# Mutations in a minibinder against a PqqD family protein

The target is a PqqD family protein from Solirubrobacterales, possibly a single domain of it.

Target sequence: MPDASLLLAAKVRMPQHVVYRSFPSETVVLNLQTGKYHGLNATAGRMLEVLERADCVRDAAAELAVSYEQAQSAIEADLCTLCSSLLERGLIETDGSSGP

Starting minibinder: GKSYLERAREILEKYKGKEELSEKDIREIFKELKKYAEFDYIDNGEKFMKWVENNPEVQYKIIEDLRKYLQ

Folding the sequences together gives this model.
Amino acid sequence: MPDASLLLAAKVRMPQHVVYRSFPSETVVLNLQTGKYHGLNATAGRMLEVLERADCVRDAAAELAVSYEQAQSAIEADLCTLCSSLLERGLIETDGSSGP
Amino acid sequence: GKSYLERAREILEKYKGKEELSEKDIREIFKELKKYAEFDYIDNGEKFMKWVENNPEVQYKIIEDLRKYLQ
Repeated sequence: MPDASLLLAAKVRMPQHVVYRSFPSETVVLNLQTGKYHGLNATAGRMLEVLERADCVRDAAAELAVSYEQAQSAIEADLCTLCSSLLERGLIETDGSSGP
Repeated sequence: GKSYLERAREILEKYKGKEELSEKDIREIFKELKKYAEFDYIDNGEKFMKWVENNPEVQYKIIEDLRKYLQ
């Protein structure tokens, strides 16, 4: 798995064959190649939404820290854990050239 | 072998042109899709599969998104 400091600087994107939809209690992530349906709780689903649009994981953590009134370092740890899980399952890819 | 998306296209072809899917349609479509699906939860997969199976609105939204994707 990538080192946490490298992951924080990475831009996250979803492969073309991975789609998702959020519901009030769950987010469904579907890999259209394998037919695997992956469930995320609402918080993890929100994190995924922010990750996809942010310039890098660290920037996503900054936005989420404000929203959840939590320390950015705690959110960063949670995002790295989520990213590692998603990477392991082939649901996201990272770009080593983060943000500007 | 065929991807899940290719299977979904075949299954949904029978409903091409039908704008509104009935509850019976949704159940039949999801039953067919499920044959090619696997369920994983990033912590607790059994609850997630049961939740999807027990919520026709969830099934409907997933099917609706697939139809949109396949246009």

Every structure and outcome here is a computed prediction, untested by experiment.

## Step 1: D to E at position 40

The starting design is the first reference. Its strand residue D40 makes backbone hydrogen bonds with target Y37 and G39, rests against and hydrogen bonds to H38, and forms a salt bridge with R89. Changing it to E is predicted to be harmful, so D stays. The model cannot place the variant reliably. The charge is conserved, so the extra methylene may fit poorly in this version of the interface.

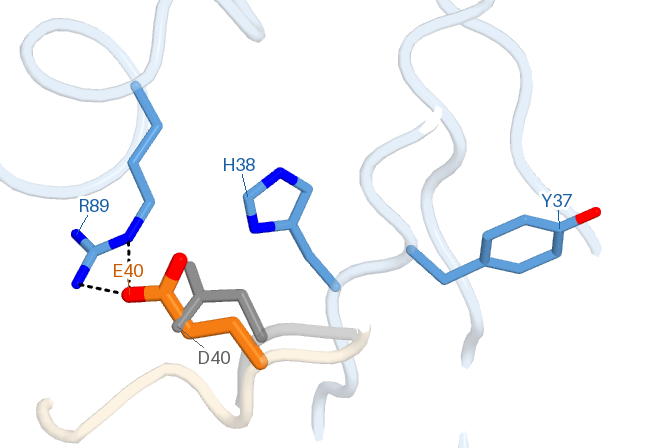
D to E at position 40 beside target Y37, H38 and R89, with the old side chain gray, the new one orange and target residues blue. Each close-up shows one of several predicted models, with close polar atoms joined by dashes; some don't hold up in repeat predictions, and the text doesn't count them.

## Step 2: W to R at position 51, Y to N at position 69

Binder W51 lies against target F23, E26 and V28, while binder Y69 touches V19 and L32 and hydrogen bonds to the Q16 backbone. The double mutant is inferior by the score and is dropped. Its binding mode is uncertain. Losing aromatic cover over hydrophobic side chains is a plausible cause, though neither mutation is isolated.

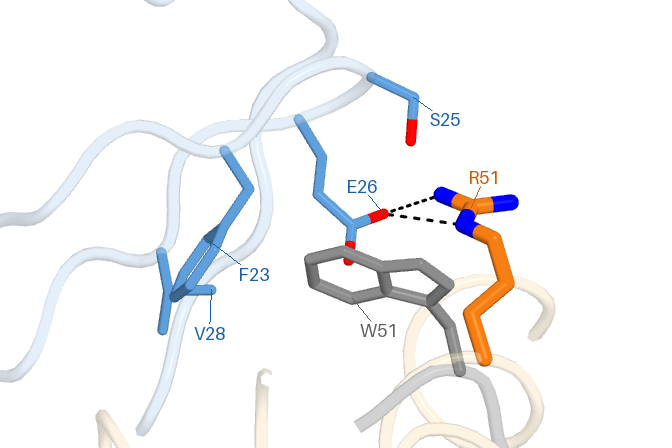
W to R at position 51, with target F23, S25, E26 and V28.

## Step 3: E to S at position 38

Binder E38 pairs its backbone with target G35 and Y37 and leans on K36. With S here, predicted affinity rises, and the variant becomes the reference. The backbone hydrogen bonds persist while the K36 contact disappears. This suggests that the main chain does the work, although the contacts do not explain the gain.

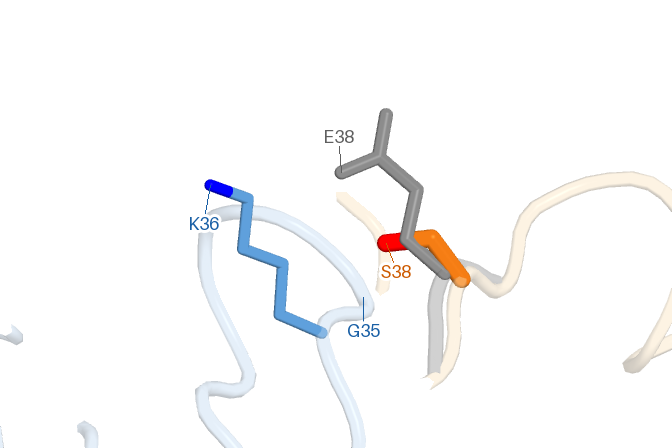
E to S at position 38, with target G35 and K36.

## Step 4: Y to R at position 4, F to I at position 30

Binder Y4 nestles among target L30, L32, G35 and Y37, hydrogen bonds to Y37, and makes backbone hydrogen bonds with L32 and Q33. Binder F30 only grazes Y37. The variant is much less likely to bind, by the model, and is discarded. No dependable pose emerges. A charged R probably suits this leucine-lined site poorly, but the loss of F30 could also disturb the binder's fold.

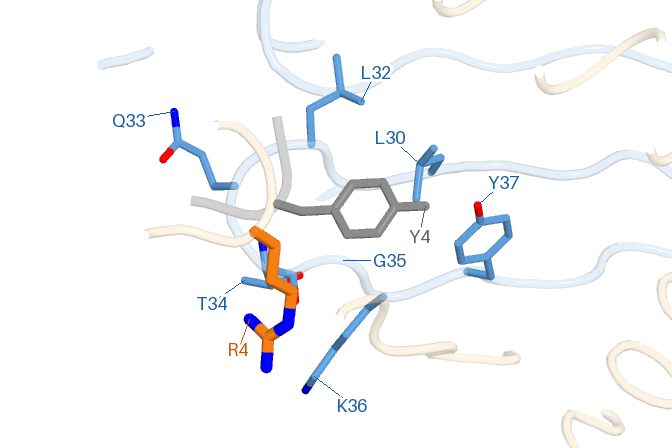
Y to R at position 4, laid onto the earlier design's pose, with target L30, L32, G35 and Y37.

## Step 5: Y to M at position 4, E to A at position 57

Binder Y4 holds the same site beside target L30, L32 and Y37, and binder E57 brushes F23. Predicted affinity falls steeply, leaving the reference unchanged. The model finds no convincing complex. M is hydrophobic but lacks the ring and hydroxyl of Y, so hydrophobicity alone may be insufficient, unless the mutation at 57 is responsible.

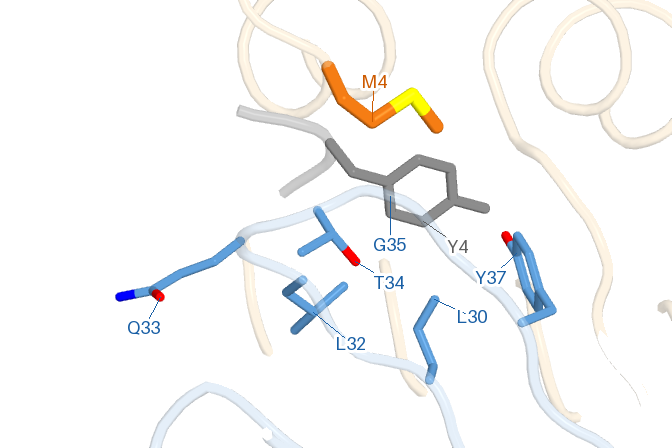
Y to M at position 4, with target L30, L32, G35 and Y37.

## Step 6: S to A at position 38, F to T at position 48

Binder S38 contributes backbone hydrogen bonds to target G35 and Y37, and binder F48 covers V28, Y37, H38 and G39. The pair is predicted to be strongly deleterious and is rejected. The variant has no well-defined placement. Since A can offer the same backbone bonds, the likelier cause is that a small, polar T cannot fill the space of the phenyl ring.

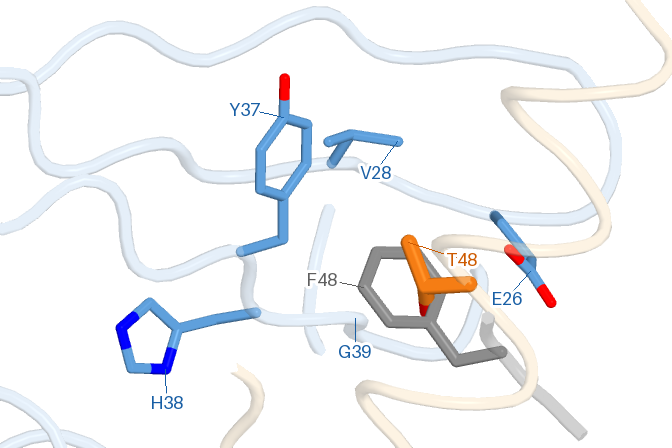
F to T at position 48, with target V28, Y37, H38 and G39.

## Step 7: A to V at position 37, Y to E at position 41

Binder A37 sits against target Y37. Binder Y41 contacts E26 and G39 and hydrogen bonds to E26. By the score this variant is far inferior, and the reference stands. Its pose is unresolved. The new carboxylate may repel target E26, and the branched V may crowd target Y37.

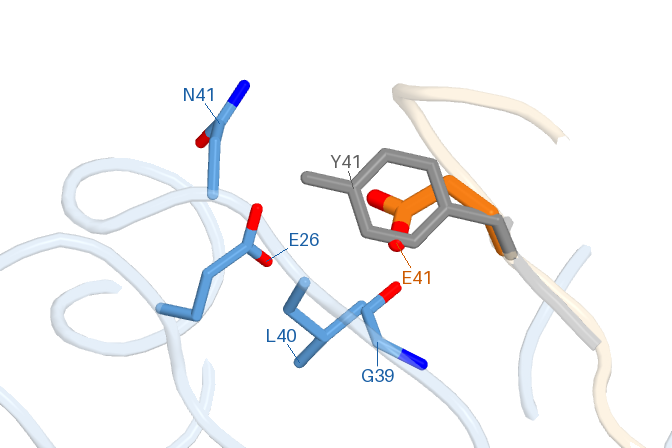
Y to E at position 41, with target E26, G39, L40 and N41.

## Step 8: I to L at position 42

Binder I42, in a loop, touches target L40 and R89 and makes a backbone hydrogen bond with G39. The mutation is predicted to be harmful and is not kept. L42 has no persistent contact with the target. The two residues are isomers, so the loop in its present form may be sensitive to where the side chain branches.

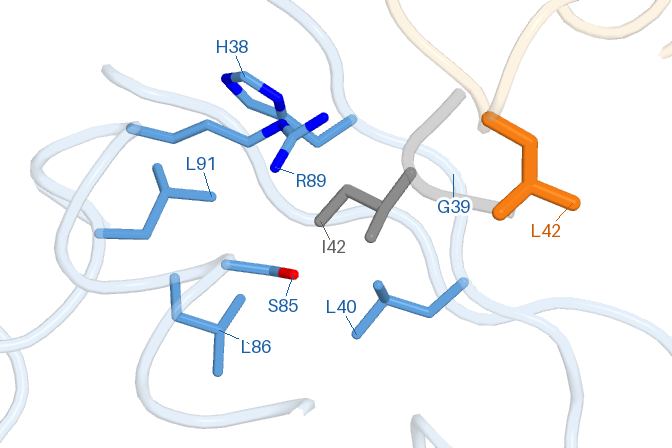
I to L at position 42, with target G39, L40, L86 and R89.

## Step 9: Y to N at position 41, N to G at position 44

Binder Y41 lies against target E26 and G39, hydrogen bonding to E26, whereas binder N44 has no lasting target contact. Predicted affinity rises sharply, and both mutations enter the reference. Binder N41 only skims G39, and G44 makes no regular contact, so new interactions do not explain the gain. N and G both tolerate unusual backbone angles and may relax the loop, but their contributions cannot be separated.

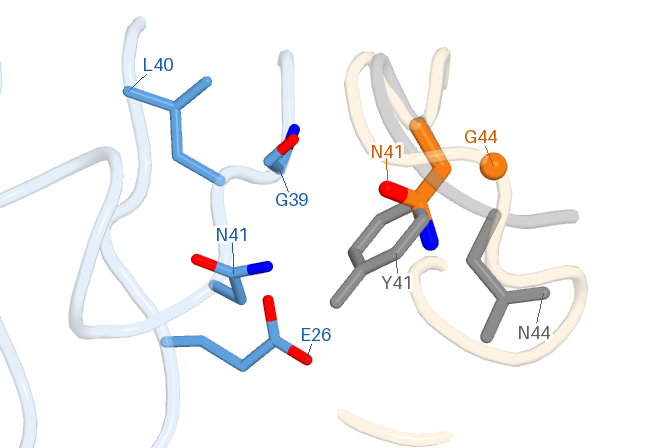
Y to N at position 41 and N to G at position 44, with target E26, G39, L40 and N41.

## Step 10: A to I at position 37, Y to R at position 69

Binder A37 abuts target Y37, and binder Y69 reaches V19, L32 and the Q16 backbone. Together the mutations are predicted to be very harmful, and neither is retained. I37 still meets target Y37, R69 keeps only L32, and binder Y4 loses L30. Added bulk at 37 may displace the nearby Y4, though the positive charge at 69 could also matter.

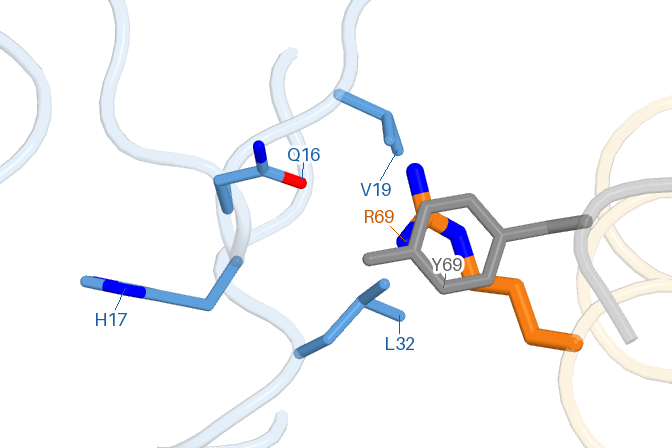
Y to R at position 69, with target Q16, H17, V19 and L32.

## Step 11: D to H at position 40, W to T at position 51

Binder D40 engages target Y37, H38, G39 and R89, while binder W51 spans F23, E26 and V28. The model rates the variant much less likely to bind, so it is set aside. H40 keeps the backbone pairing and touches K36 and H38, but loses the H38 hydrogen bond and R89 salt bridge. T51 hydrogen bonds to E26 but misses V28. Contacts also shift around binder Y4, which loses L30. The new interactions apparently cannot replace the lost charge pair and hydrophobic cover.

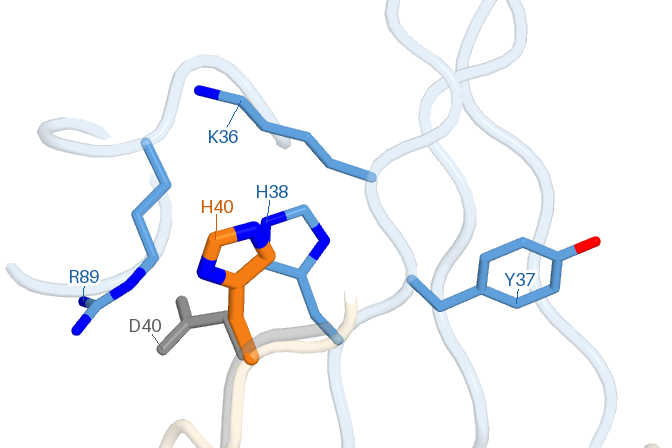
D to H at position 40, with target K36, Y37, H38 and R89.

## Step 12: L to A at position 66

Binder L66 makes only glancing contact with target L30 and L32. Predicted affinity falls with A, and L remains. A66 just reaches L32, while binder Y4 loses L30 and its backbone bond to L32, and binder S3 loses Q33. New contacts from binder Y4 and D43 evidently do not compensate. A large side chain at 66 probably supports the packing around Y4.

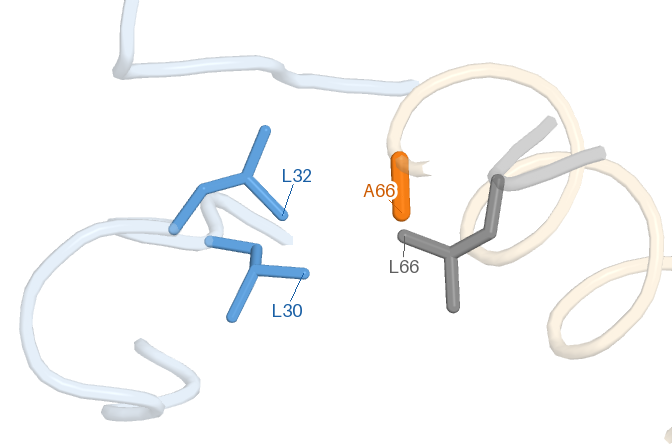
L to A at position 66, with target L30 and L32.

## Step 13: I to L at position 42, Y to E at position 69

Binder I42 contacts target G39, L40 and R89, and binder Y69 contacts Q16, V19 and L32. This combination is superior by the score and becomes the reference. L42 rests on L40 and R89 without the G39 backbone bond, E69 touches only L32, and binder Y4 loses its packing against L32. These contacts do not account for the improvement. Since L42 was unfavorable in step 8, either the altered loop now accommodates it or E69 outweighs its cost.

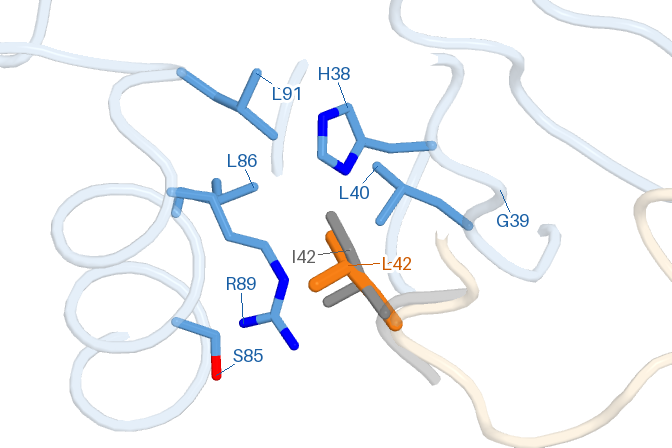
I to L at position 42, with target G39, L40, L86 and R89.

## Step 14: D to E at position 40

Binder D40 now pairs its backbone with target Y37, hydrogen bonds to H38 and forms the R89 salt bridge. The mutation is predicted to be neutral, so the reference keeps D. E40 preserves these bonds and adds backbone pairing with G39. The contrast with step 1 suggests that tolerance for the longer acid depends on the surrounding residues.

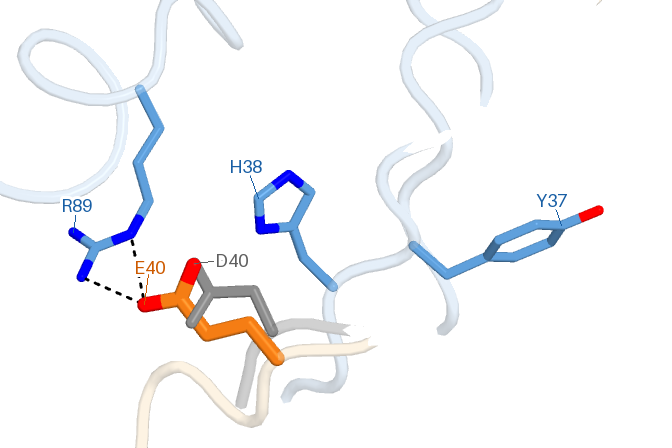
D to E at position 40, with target Y37, H38 and R89.

## Step 15: D to E at position 43, L to I at position 66

Binder D43 hydrogen bonds to the backbone of target N41 and lies near the similarly charged E26. Binder L66 grazes L30 and L32. The pair is predicted to be harmless but brings no advantage and is not adopted. E43 only brushes N41, I66 settles against L30, and binder I62 and E69 gain V28 and V19, respectively. Better packing and reduced repulsion may offset the lost hydrogen bond.

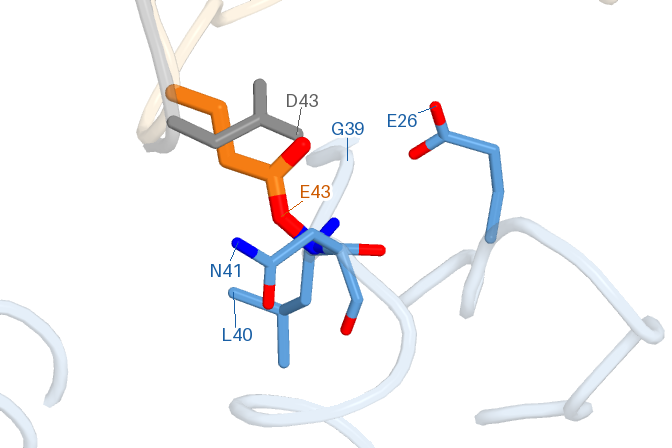
D to E at position 43, with target E26, G39, L40 and N41.

## Step 16: A to Q at position 37, D to T at position 40

Binder A37 touches target Y37, and binder D40 bonds with Y37, H38 and R89. Predicted affinity falls a long way, and the reference is unchanged. Q37 still contacts target Y37. T40 maintains strand pairing and touches H38, but forms neither the H38 hydrogen bond nor the salt bridge. As in step 11, losing the acid is a likely cause, with the second mutation a possible contributor.

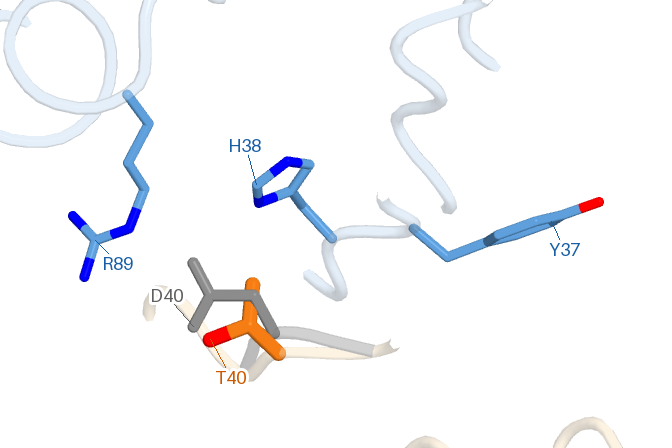
D to T at position 40, with target Y37, H38 and R89.

## Step 17: Y to L at position 4, A to G at position 37

Binder Y4 lies against target L30, G35 and Y37 and hydrogen bonds with L32, Q33 and Y37. Binder A37 also meets target Y37. The mutations are predicted to be severely deleterious and are not carried forward. The model gives no trustworthy arrangement. Removing both a ring and a methyl group probably leaves target Y37 poorly enclosed.

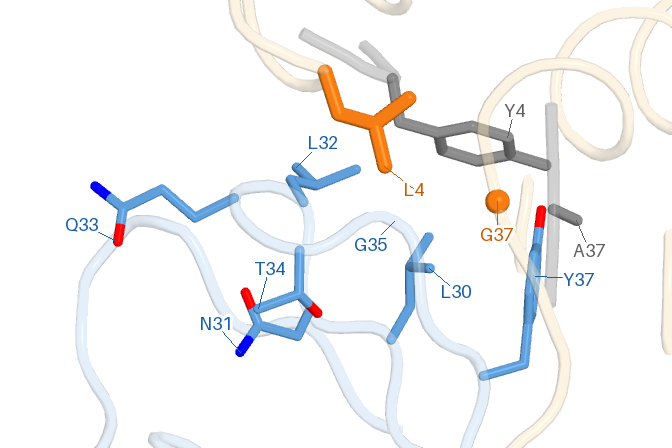
Y to L at position 4 and A to G at position 37, with target L30, L32, G35 and Y37.

## The resulting design

The best design is the reference from step 13. It carries E to S at position 38, Y to N at 41, I to L at 42, N to G at 44 and Y to E at 69. It is far superior to the start by the score, and its interface is predicted with confidence.

Final minibinder: GKSYLERAREILEKYKGKEELSEKDIREIFKELKKYASFDNLDGGEKFMKWVENNPEVQYKIIEDLRKELQ

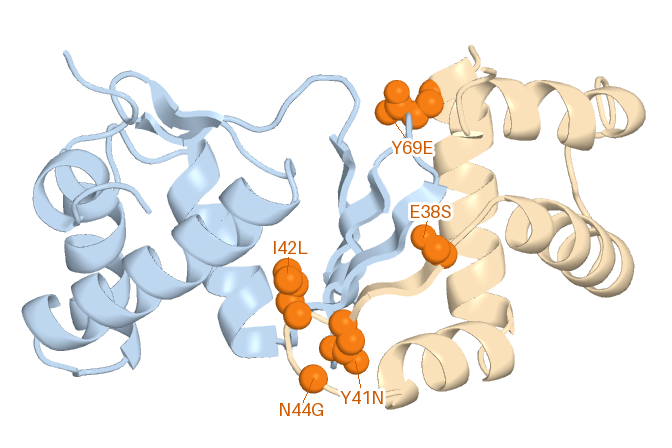
The final complex, with the target pale blue, the binder pale orange and side chains that differ from the start as orange spheres.

## What the target wants from a binder

The predictions favor a short binder strand paired with the target backbone at G35 and Y37, with a small S at binder position 38 and an acid at 40 to meet target H38 and R89. D is the safer acid, since E is tolerated in only one background.

Around this strand they favor aromatic residues: binder Y4 beside target L30 and Y37, F48 over V28 and Y37, and W51 over F23 and V28. Binder position 37 appears best left as A. Every variant altering these four positions fares worse, although each carries a second mutation. Position 66 appears to need a large aliphatic side chain. Binder K61 and D65 against target R21, the latter through a salt bridge, are retained but untested.

The binder loop is favored with N41 and G44 together, and L42 is favored only in that setting, alongside E69. Neither the original Y41 nor Y69 is required. The predictions argue against removing the acid at 40, replacing the rings at 4, 48 or 51 with nonaromatic residues, shrinking 66, and possibly placing an acid at 41 near target E26.